Side-chain swaps in a nanobody against pyrroline-5-carboxylate reductase

Our target comes from the pyrroline-5-carboxylate reductase of Enterobacterales: MKRIGILGVDAVTEELIRGLFQAVPDALVFLWPGNSERAQKLAREFPCWTMDNQQSVIDEADIIIISVANDALN

Our binder starts as this nanobody: QVQLVESGGGMVQPGGSLRLSCAASGFTLSDALSSWVRRAPGKGPEWVSTISISGIYTSYADSVKGRFTISRDNAKNTLYLQMNSLKPEDTALYYCATQEHDDGTFTMHWGQGTQVTVSS

Co-folded model of the target and the binder:
Amino acid sequence: MKRIGILGVDAVTEELIRGLFQAVPDALVFLWPGNSERAQKLAREFPCWTMDNQQSVIDEADIIIISVANDALN
Amino acid sequence: QVQLVESGGGMVQPGGSLRLSCAASGFTLSDALSSWVRRAPGKGPEWVSTISISGIYTSYADSVKGRFTISRDNAKNTLYLQMNSLKPEDTALYYCATQEHDDGTFTMHWGQGTQVTVSS
Repeated sequence: MKRIGILGVDAVTEELIRGLFQAVPDALVFLWPGNSERAQKLAREFPCWTMDNQQSVIDEADIIIISVANDALN
Repeated sequence: QVQLVESGGGMVQPGGSLRLSCAASGFTLSDALSSWVRRAPGKGPEWVSTISISGIYTSYADSVKGRFTISRDNAKNTLYLQMNSLKPEDTALYYCATQEHDDGTFTMHWGQGTQVTVSS
């Protein structure tokens, strides 16, 4: 089982997360930023832990996915 | 006032079973993402198991998969961990941890832990 960190929560990473849980329902996901409507919706639907900072995601995950669409840093 | 109280720990021989409980008050467990985490002597925290808000998704660390089962009783507002085929390496302080979400915010809650000791 893989522990997956997501840095940047947008439409692309949302679709990736939805596909992940369909294929690997016992996956564990850690999200940053955690305060967006999209991140909160994902956390209610799937076992996604929302994190206060990027380092917490990095510390928990075996694999890190960084959203390219979110590289402008809001 | 939010509180998580773990119980059910103790001493058990290898191969034995224990059922841990985590009673929640001040919030509704069925509205929170919940997990069990353990800390063995001299080690950092190790995630053990998670149950989603809906209860549909459960997951386990590879070291406990097939031996441990997470569950939740919504009527009792209590989280459980059924631990079978216990091994000395399962010796640890076991905590429940929860995350609530409310309108753009999220809050972690932790209990004080219950000790599990697996020893001959």

Every structure and outcome here is computed, not measured. Residues are numbered sequentially along each chain, with no antibody numbering scheme.

Let's begin with the site. At its center is a target strand carrying Cys48, Trp49 and Thr50, and the binder's Leu33, Ser35, Gln99 and Met108 gather around that tryptophan. To one side, the binder's CDR2 loop covers a largely nonpolar patch made of target Phe21, Pro25, Leu28, Phe46 and Pro47, while framework Lys65 forms a salt bridge with target Asp26. To the other, CDR3 reaches a target helix bearing Gln40, Ala43 and Arg44. Each variant makes one or two swaps in the best binder so far, which we call the parent sequence, and is compared with it.

The first variant changes leucine 33 to isoleucine in CDR1 and histidine 101 to aspartate in CDR3. The leucine rests on target Pro47 and Trp49, while the histidine touches Gln40 and Ala43 and hydrogen-bonds to target Thr50. The pair is predicted to be strongly deleterious. No reliable complex emerges, so we cannot tell whether the altered branching or the new charge is responsible.

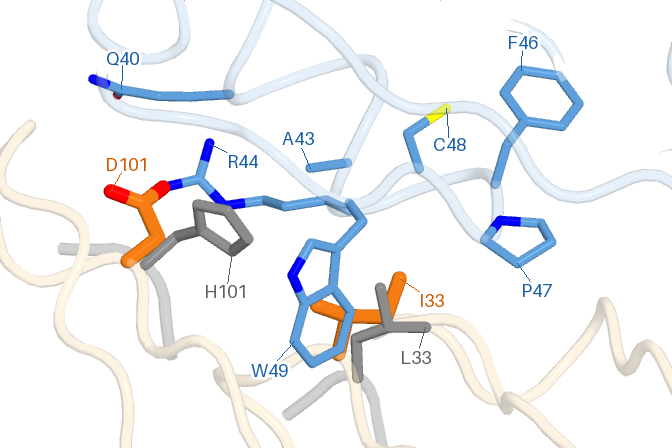
Leucine 33 to isoleucine and histidine 101 to aspartate near target Gln40, Pro47 and Trp49, with old side chains gray, new ones orange and target residues blue. The close-ups each come from a single predicted structure, whose polar contacts are dashed; the text counts only contacts that most of the models share.

Next comes phenylalanine 106 to proline, in CDR3, where the ring lies against target Gly34, Thr50, Met51 and Asp52. This variant scores far above the parent sequence and takes its place. The proline only grazes target Gly34, Gln40 and Thr50, and binder His101 loses its hydrogen bond. But framework Trp47 now meets target Phe30 and Trp49 and hydrogen-bonds to Glu60. Removing the bulky ring may let the whole nanobody settle differently.

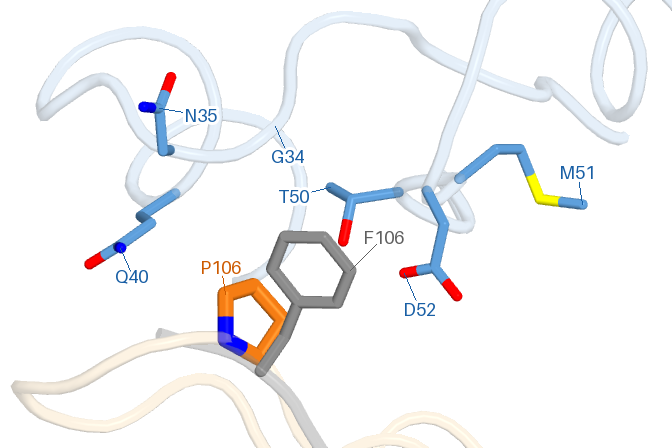
Phenylalanine 106 to proline, beside target Gly34, Thr50, Met51 and Asp52.

Now we combine tyrosine 57 to phenylalanine with glutamine 99 to leucine. The tyrosine, in CDR2, covers target Phe21, Pro25, Phe46 and Pro47. The glutamine, in CDR3, lies on target Trp49 and hydrogen-bonds to the backbone and side chain of neighboring Thr50. The calculation strongly disfavors the variant and cannot place it with confidence. Both swaps remove polar groups, and the loss of the glutamine's hydrogen bonds is one plausible cause.

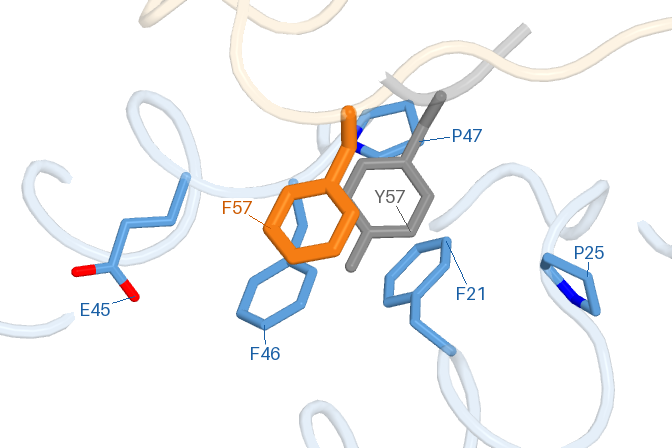
Tyrosine 57 to phenylalanine, among target Phe21, Pro25, Phe46 and Pro47.

Serine 52 to isoleucine alters a small CDR2 residue that sits against target Pro47. The variant is predicted to bind far more weakly. There is no dependable pose to inspect, but a larger, branched side chain probably lacks room here.

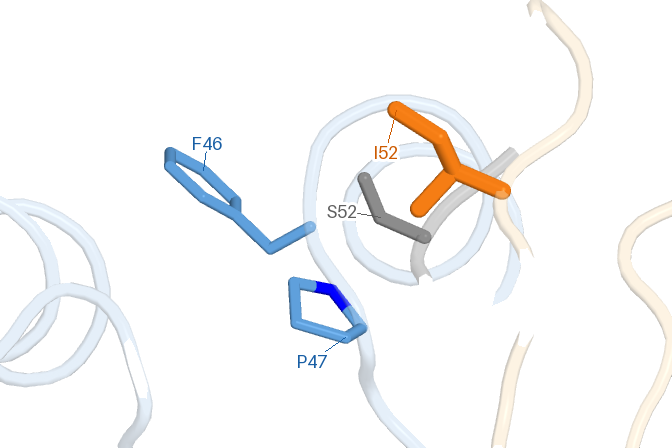
Serine 52 to isoleucine, next to target Phe46 and Pro47.

Back in CDR1, take leucine 33 to methionine. In this parent sequence the leucine touches target Pro47, Cys48 and Trp49. The swap is predicted to be neutral and is not kept. Methionine reaches the same residues, and target Trp49 gains a hydrogen bond from binder Ser35 and contact with binder Ala97. One flexible nonpolar chain seems to stand in for another.

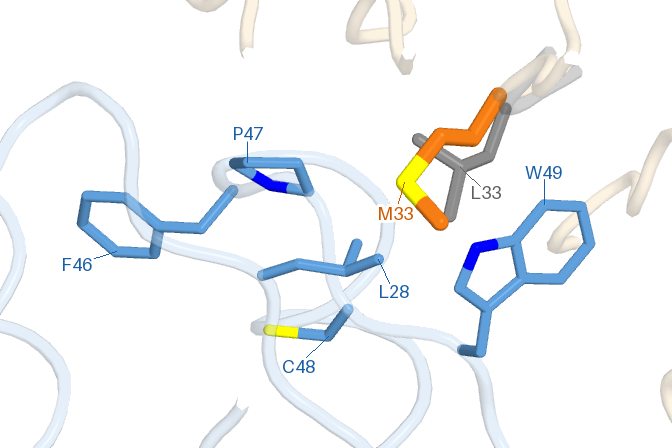
Leucine 33 to methionine, with target Pro47, Cys48 and Trp49.

The next variant pairs serine 34 to alanine with histidine 101 to valine. The serine, in CDR1, just brushes target Trp49. The histidine now touches target Ala43 and Thr50, and its backbone hydrogen-bonds to Arg44. Together the swaps are predicted to be beneficial, and both enter the parent sequence. Ala34 remains peripheral, Val101 lies against target Gln40, Ala43 and Arg44, and binder Met108 picks up target Met51. A compact nonpolar group may suit the helix face, though neither swap can be credited alone.

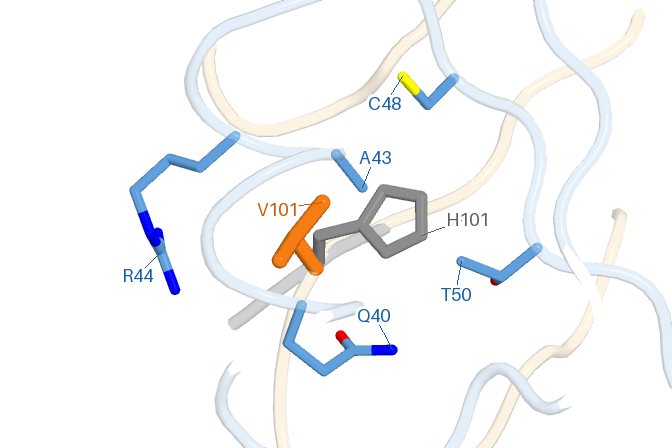
Histidine 101 to valine, facing target Gln40, Ala43 and Arg44.

Consider tyrosine 57 to arginine, replacing the ring that covers target Phe21, Pro25, Phe46 and Pro47. By the model, this variant is much less likely to bind, and its placement is uncertain. A charged, flexible chain is presumably a poor partner for those nonpolar rings.

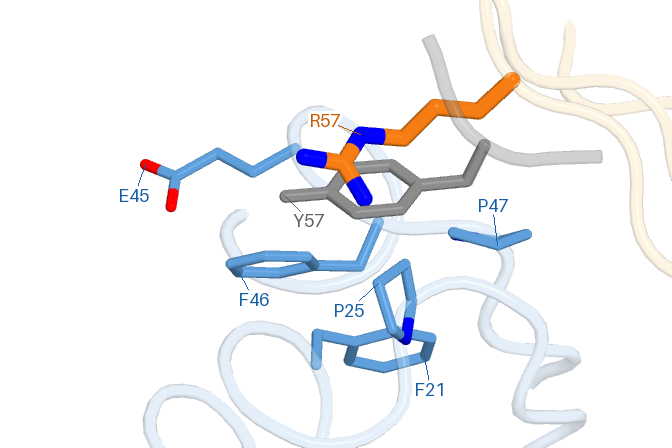
Tyrosine 57 to arginine, among target Phe21, Pro25, Phe46 and Pro47.

Leucine 33 to methionine now returns in the updated parent sequence, where the leucine still touches target Pro47, Cys48 and Trp49. It scores about level, so leucine stays. Methionine preserves those contacts and binder Trp47 adds one with target Arg3, again suggesting that either side chain can fill the space.

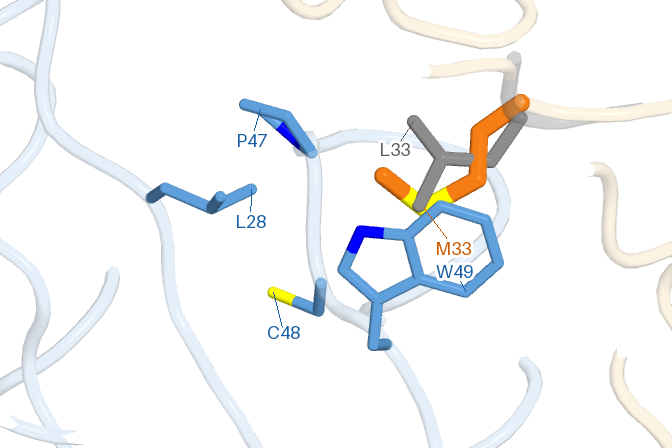
Leucine 33 to methionine, near target Leu28, Pro47, Cys48 and Trp49.

Staying in CDR1, we have leucine 33 to tryptophan with serine 35 to arginine. The leucine spans target Pro47 to Trp49, and the serine also touches Trp49. This combination scores far below the parent sequence and yields no trustworthy complex. Both replacements are much larger, so either could crowd the center of the site.

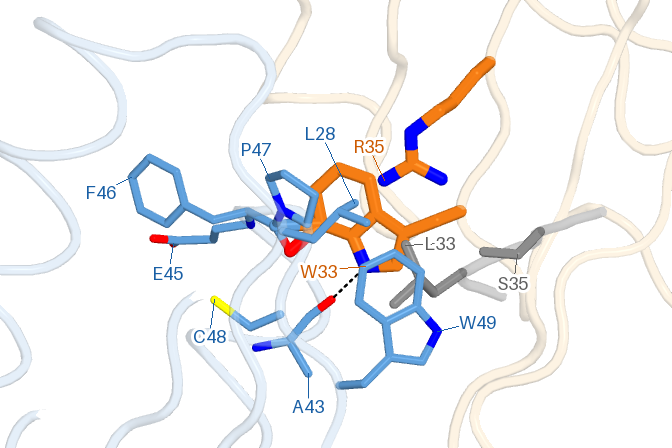
Leucine 33 to tryptophan and serine 35 to arginine, around target Pro47 and Trp49.

Proline 106 to threonine changes a residue that currently rests on target Thr50 and Asp52. The calculation has no real preference, and proline is retained. Threonine touches target Gly34 and Met51 as well, while binder Ile53 loses contact with target Arg44. This suggests that the earlier gain owed more to shedding phenylalanine than to proline's rigidity.

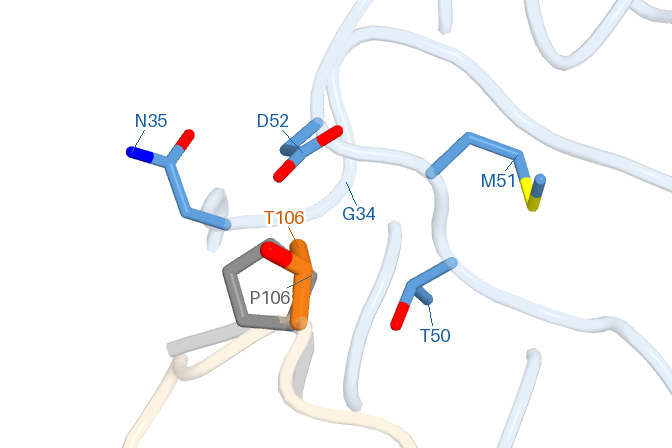
Proline 106 to threonine, beside target Gly34, Thr50, Met51 and Asp52.

Then comes serine 52 to threonine with valine 101 to leucine. The serine meets target Pro47, and the valine meets Gln40, Ala43 and Arg44. Predicted binding is far weaker. Binder Thr52 adds contact with target Phe46, but Leu101 loses target Gln40 and binder Tyr57 slips off target Pro25. Each swap adds only one carbon, so at least one of these positions appears tightly fitted.

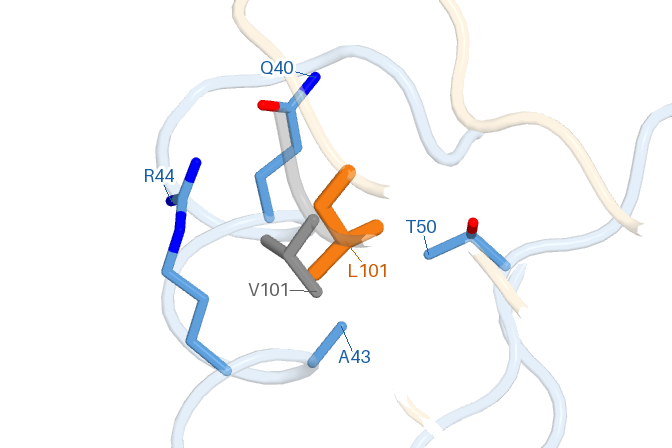
Valine 101 to leucine, facing target Gln40, Ala43 and Arg44.

Near the end of CDR3, methionine 108 to phenylalanine replaces a side chain lying on target Trp49 and Met51. The swap is disfavored by the calculation. The ring keeps Trp49 but loses Met51, and new backbone hydrogen bonds from binder Asp103 and Gly104 to target Gln40 do not compensate. A rigid ring may be awkward here.

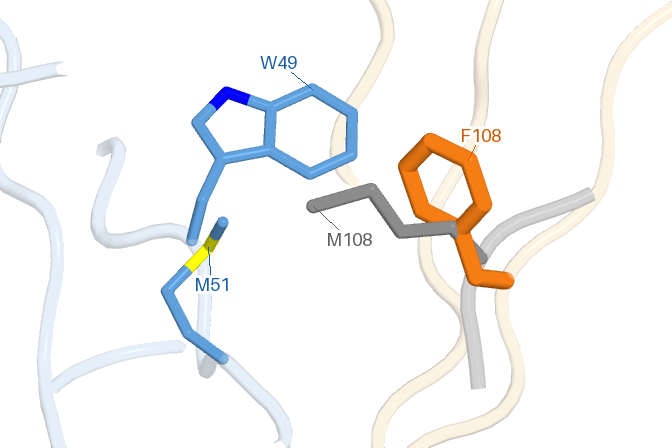
Methionine 108 to phenylalanine, with target Trp49 and Met51.

Another variant joins serine 59 to histidine, in CDR2, with aspartate 102 to serine, in CDR3. Ser59 touches target Met1 and Asp26, while Asp102 hardly reaches target Gln40. The pair is predicted to be neutral, and the parent sequence stands. His59 spreads over target Arg3, Asp26, Ala27 and Leu28, and Ser102 remains marginal. Meanwhile binder Tyr60 loses a backbone hydrogen bond to target Met1, and binder Lys65 approaches the like-charged target Lys2. Gains and losses may simply cancel.

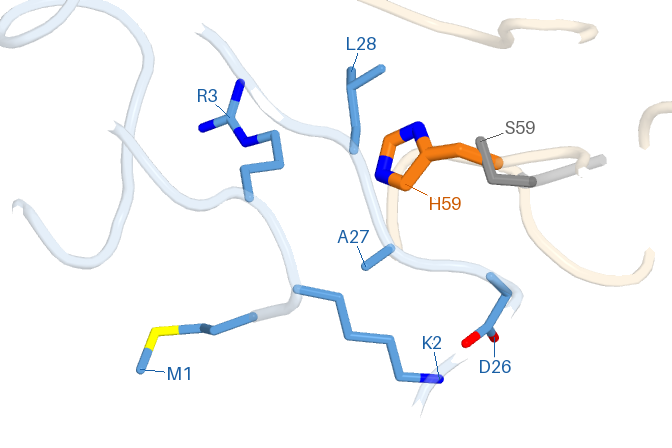
Serine 59 to histidine, near target Met1, Arg3, Asp26 and Leu28.

Now take serine 35 to arginine together with valine 101 to asparagine. The serine sits against target Trp49, and the valine against the target helix. The model rates this variant much less likely to bind and finds no convincing pose. Arginine may be too large, or asparagine too polar, and the pairing leaves that open.

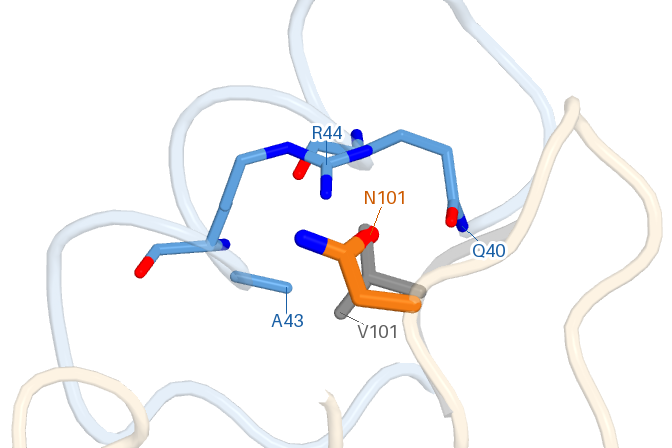
Valine 101 to asparagine, overlaid on the parent's pose by target Gln40, Ala43 and Arg44.

Methionine 108 to aspartate puts a short, charged side chain in place of the one touching target Trp49 and Met51. This variant is predicted to bind more tightly and becomes the parent sequence. The aspartate's own contacts do not explain why, since it gives up that packing and sits near the like-charged target Asp52. Elsewhere, binder Asp103 forms a salt bridge with target Arg44, the Gly104 backbone bonds to target Gln40, and Ala97 meets target Trp49, although Gln99 loses its bond to the side chain of target Thr50. The benefit may come from CDR3 rearranging.

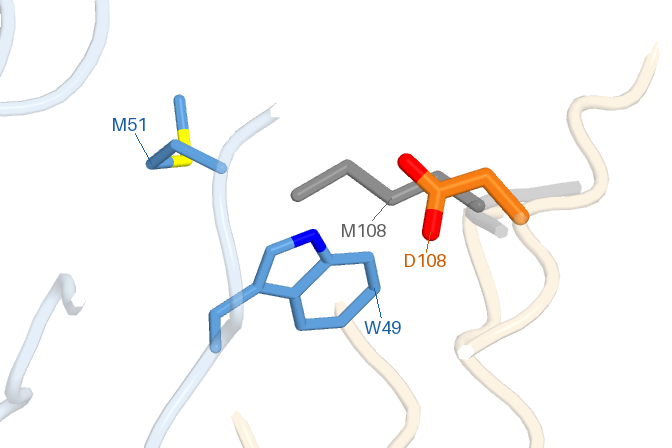
Methionine 108 to aspartate, with target Trp49 and Met51.

Glutamine 99 to leucine now appears alone. The glutamine lies along target Trp49 and Thr50, still hydrogen-bonded to the latter's backbone. The swap is predicted to be highly deleterious, leaving no well-defined complex. Leucine's side chain cannot make that bond, which suggests that the amide helps anchor the loop.

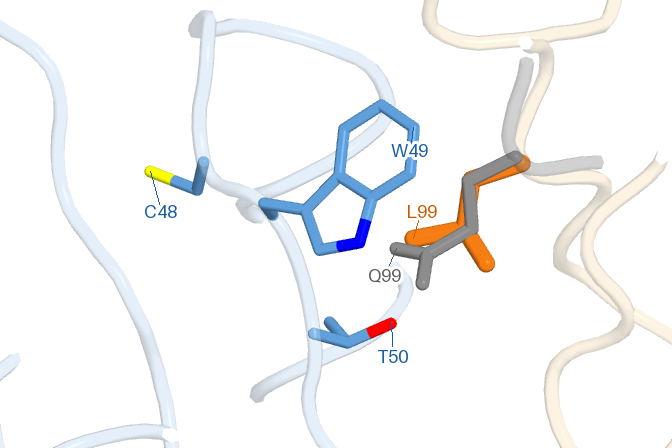
Glutamine 99 to leucine, along target Cys48, Trp49 and Thr50.

With leucine 33 to tyrosine, we revisit the CDR1 contact with target Pro47 and Trp49. The variant scores far below the parent sequence. Tyrosine actually touches more, adding target Leu28 and Cys48 and a hydrogen bond to the Pro47 backbone. However, binder Ser35 loses target Trp49, and binder Asp103 loses its salt bridge. The ring probably makes room for itself at the expense of the wider fit.

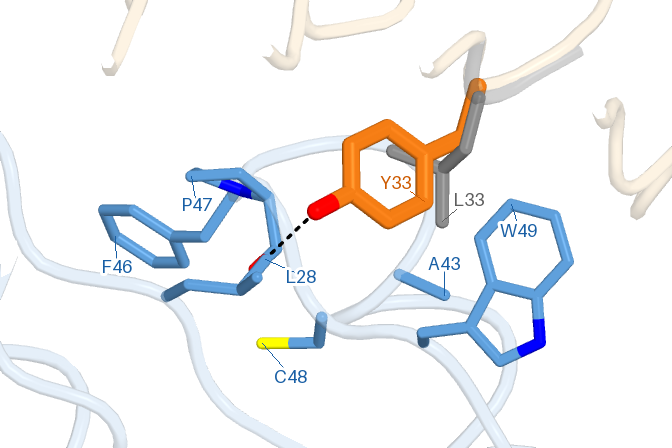
Leucine 33 to tyrosine, near target Leu28, Pro47, Cys48 and Trp49.

In the binder's CDR2, threonine 50 to aspartate changes a residue resting on target Leu28. The model predicts weaker binding. Aspartate keeps that contact, and binder Ser35 gains a hydrogen bond to target Trp49, so the likely cost is holding a charge against a nonpolar surface.

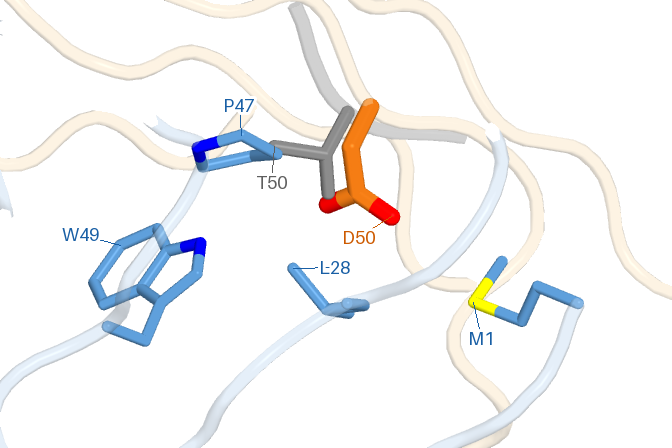
Binder threonine 50 to aspartate, beside target Leu28, Pro47 and Trp49.

Glutamine 99 to methionine offers a chain of similar length where the glutamine touches target Trp49 and bonds to the backbone of target Thr50. The calculation strongly disfavors it and gives no reliable placement. As with leucine, nonpolar bulk seems unable to replace the amide.

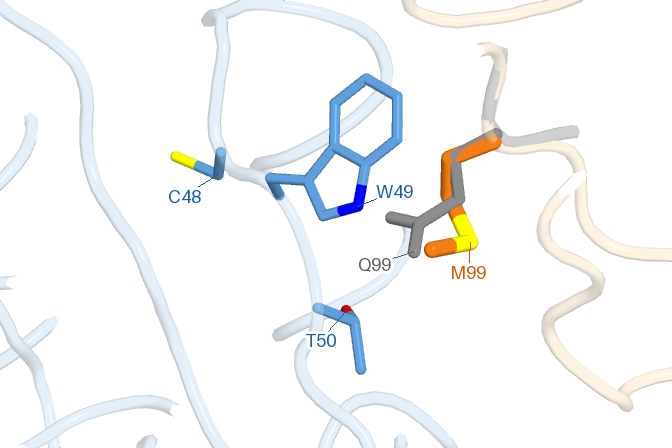
Glutamine 99 to methionine, overlaid on the parent's pose by target Cys48, Trp49 and Thr50.

The best design overall therefore carries serine 34 to alanine, histidine 101 to valine, phenylalanine 106 to proline and methionine 108 to aspartate. It scores far above the start, and its interface is modelled with confidence.

Here is its sequence: QVQLVESGGGMVQPGGSLRLSCAASGFTLSDALASWVRRAPGKGPEWVSTISISGIYTSYADSVKGRFTISRDNAKNTLYLQMNSLKPEDTALYYCATQEVDDGTPTDHWGQGTQVTVSS

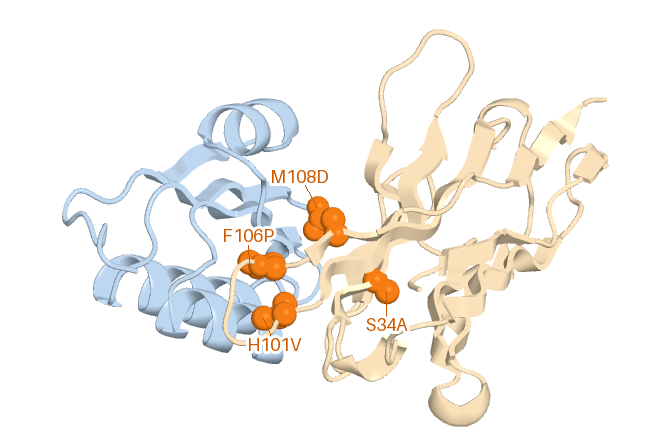
The whole final complex, with the target pale blue, the binder pale orange and side chains that differ from the start as orange spheres.

So what does this target want from a binder? The predictions favor a close fit around target Trp49, with the binder's Gln99 hydrogen-bonded to the adjacent strand backbone and leucine or methionine at binder position 33. They favor keeping a small serine at position 52, Tyr57 over the nonpolar patch and an uncharged threonine at position 50. In the best model, framework Trp47 extends that packing and Ser35 stays small, although position 35 is only ever changed alongside another.

In the binder's CDR3, they favor proline or threonine over phenylalanine at 106, and aspartate over methionine or phenylalanine at 108, perhaps because it lets Asp103 reach target Arg44. Valine at 101 appears to suit the target helix, with the caution that it arrives together with Ala34.

The swaps to avoid, by these predictions, are nonpolar replacements at binder position 99, aromatic rings at 33, added bulk at 52 and probably 35, and charges against the nonpolar patch, such as aspartate at 50 or arginine at 57. Extra contacts from one side chain are a poor guide here, because the favored variants are those in which the interface as a whole appears to settle better.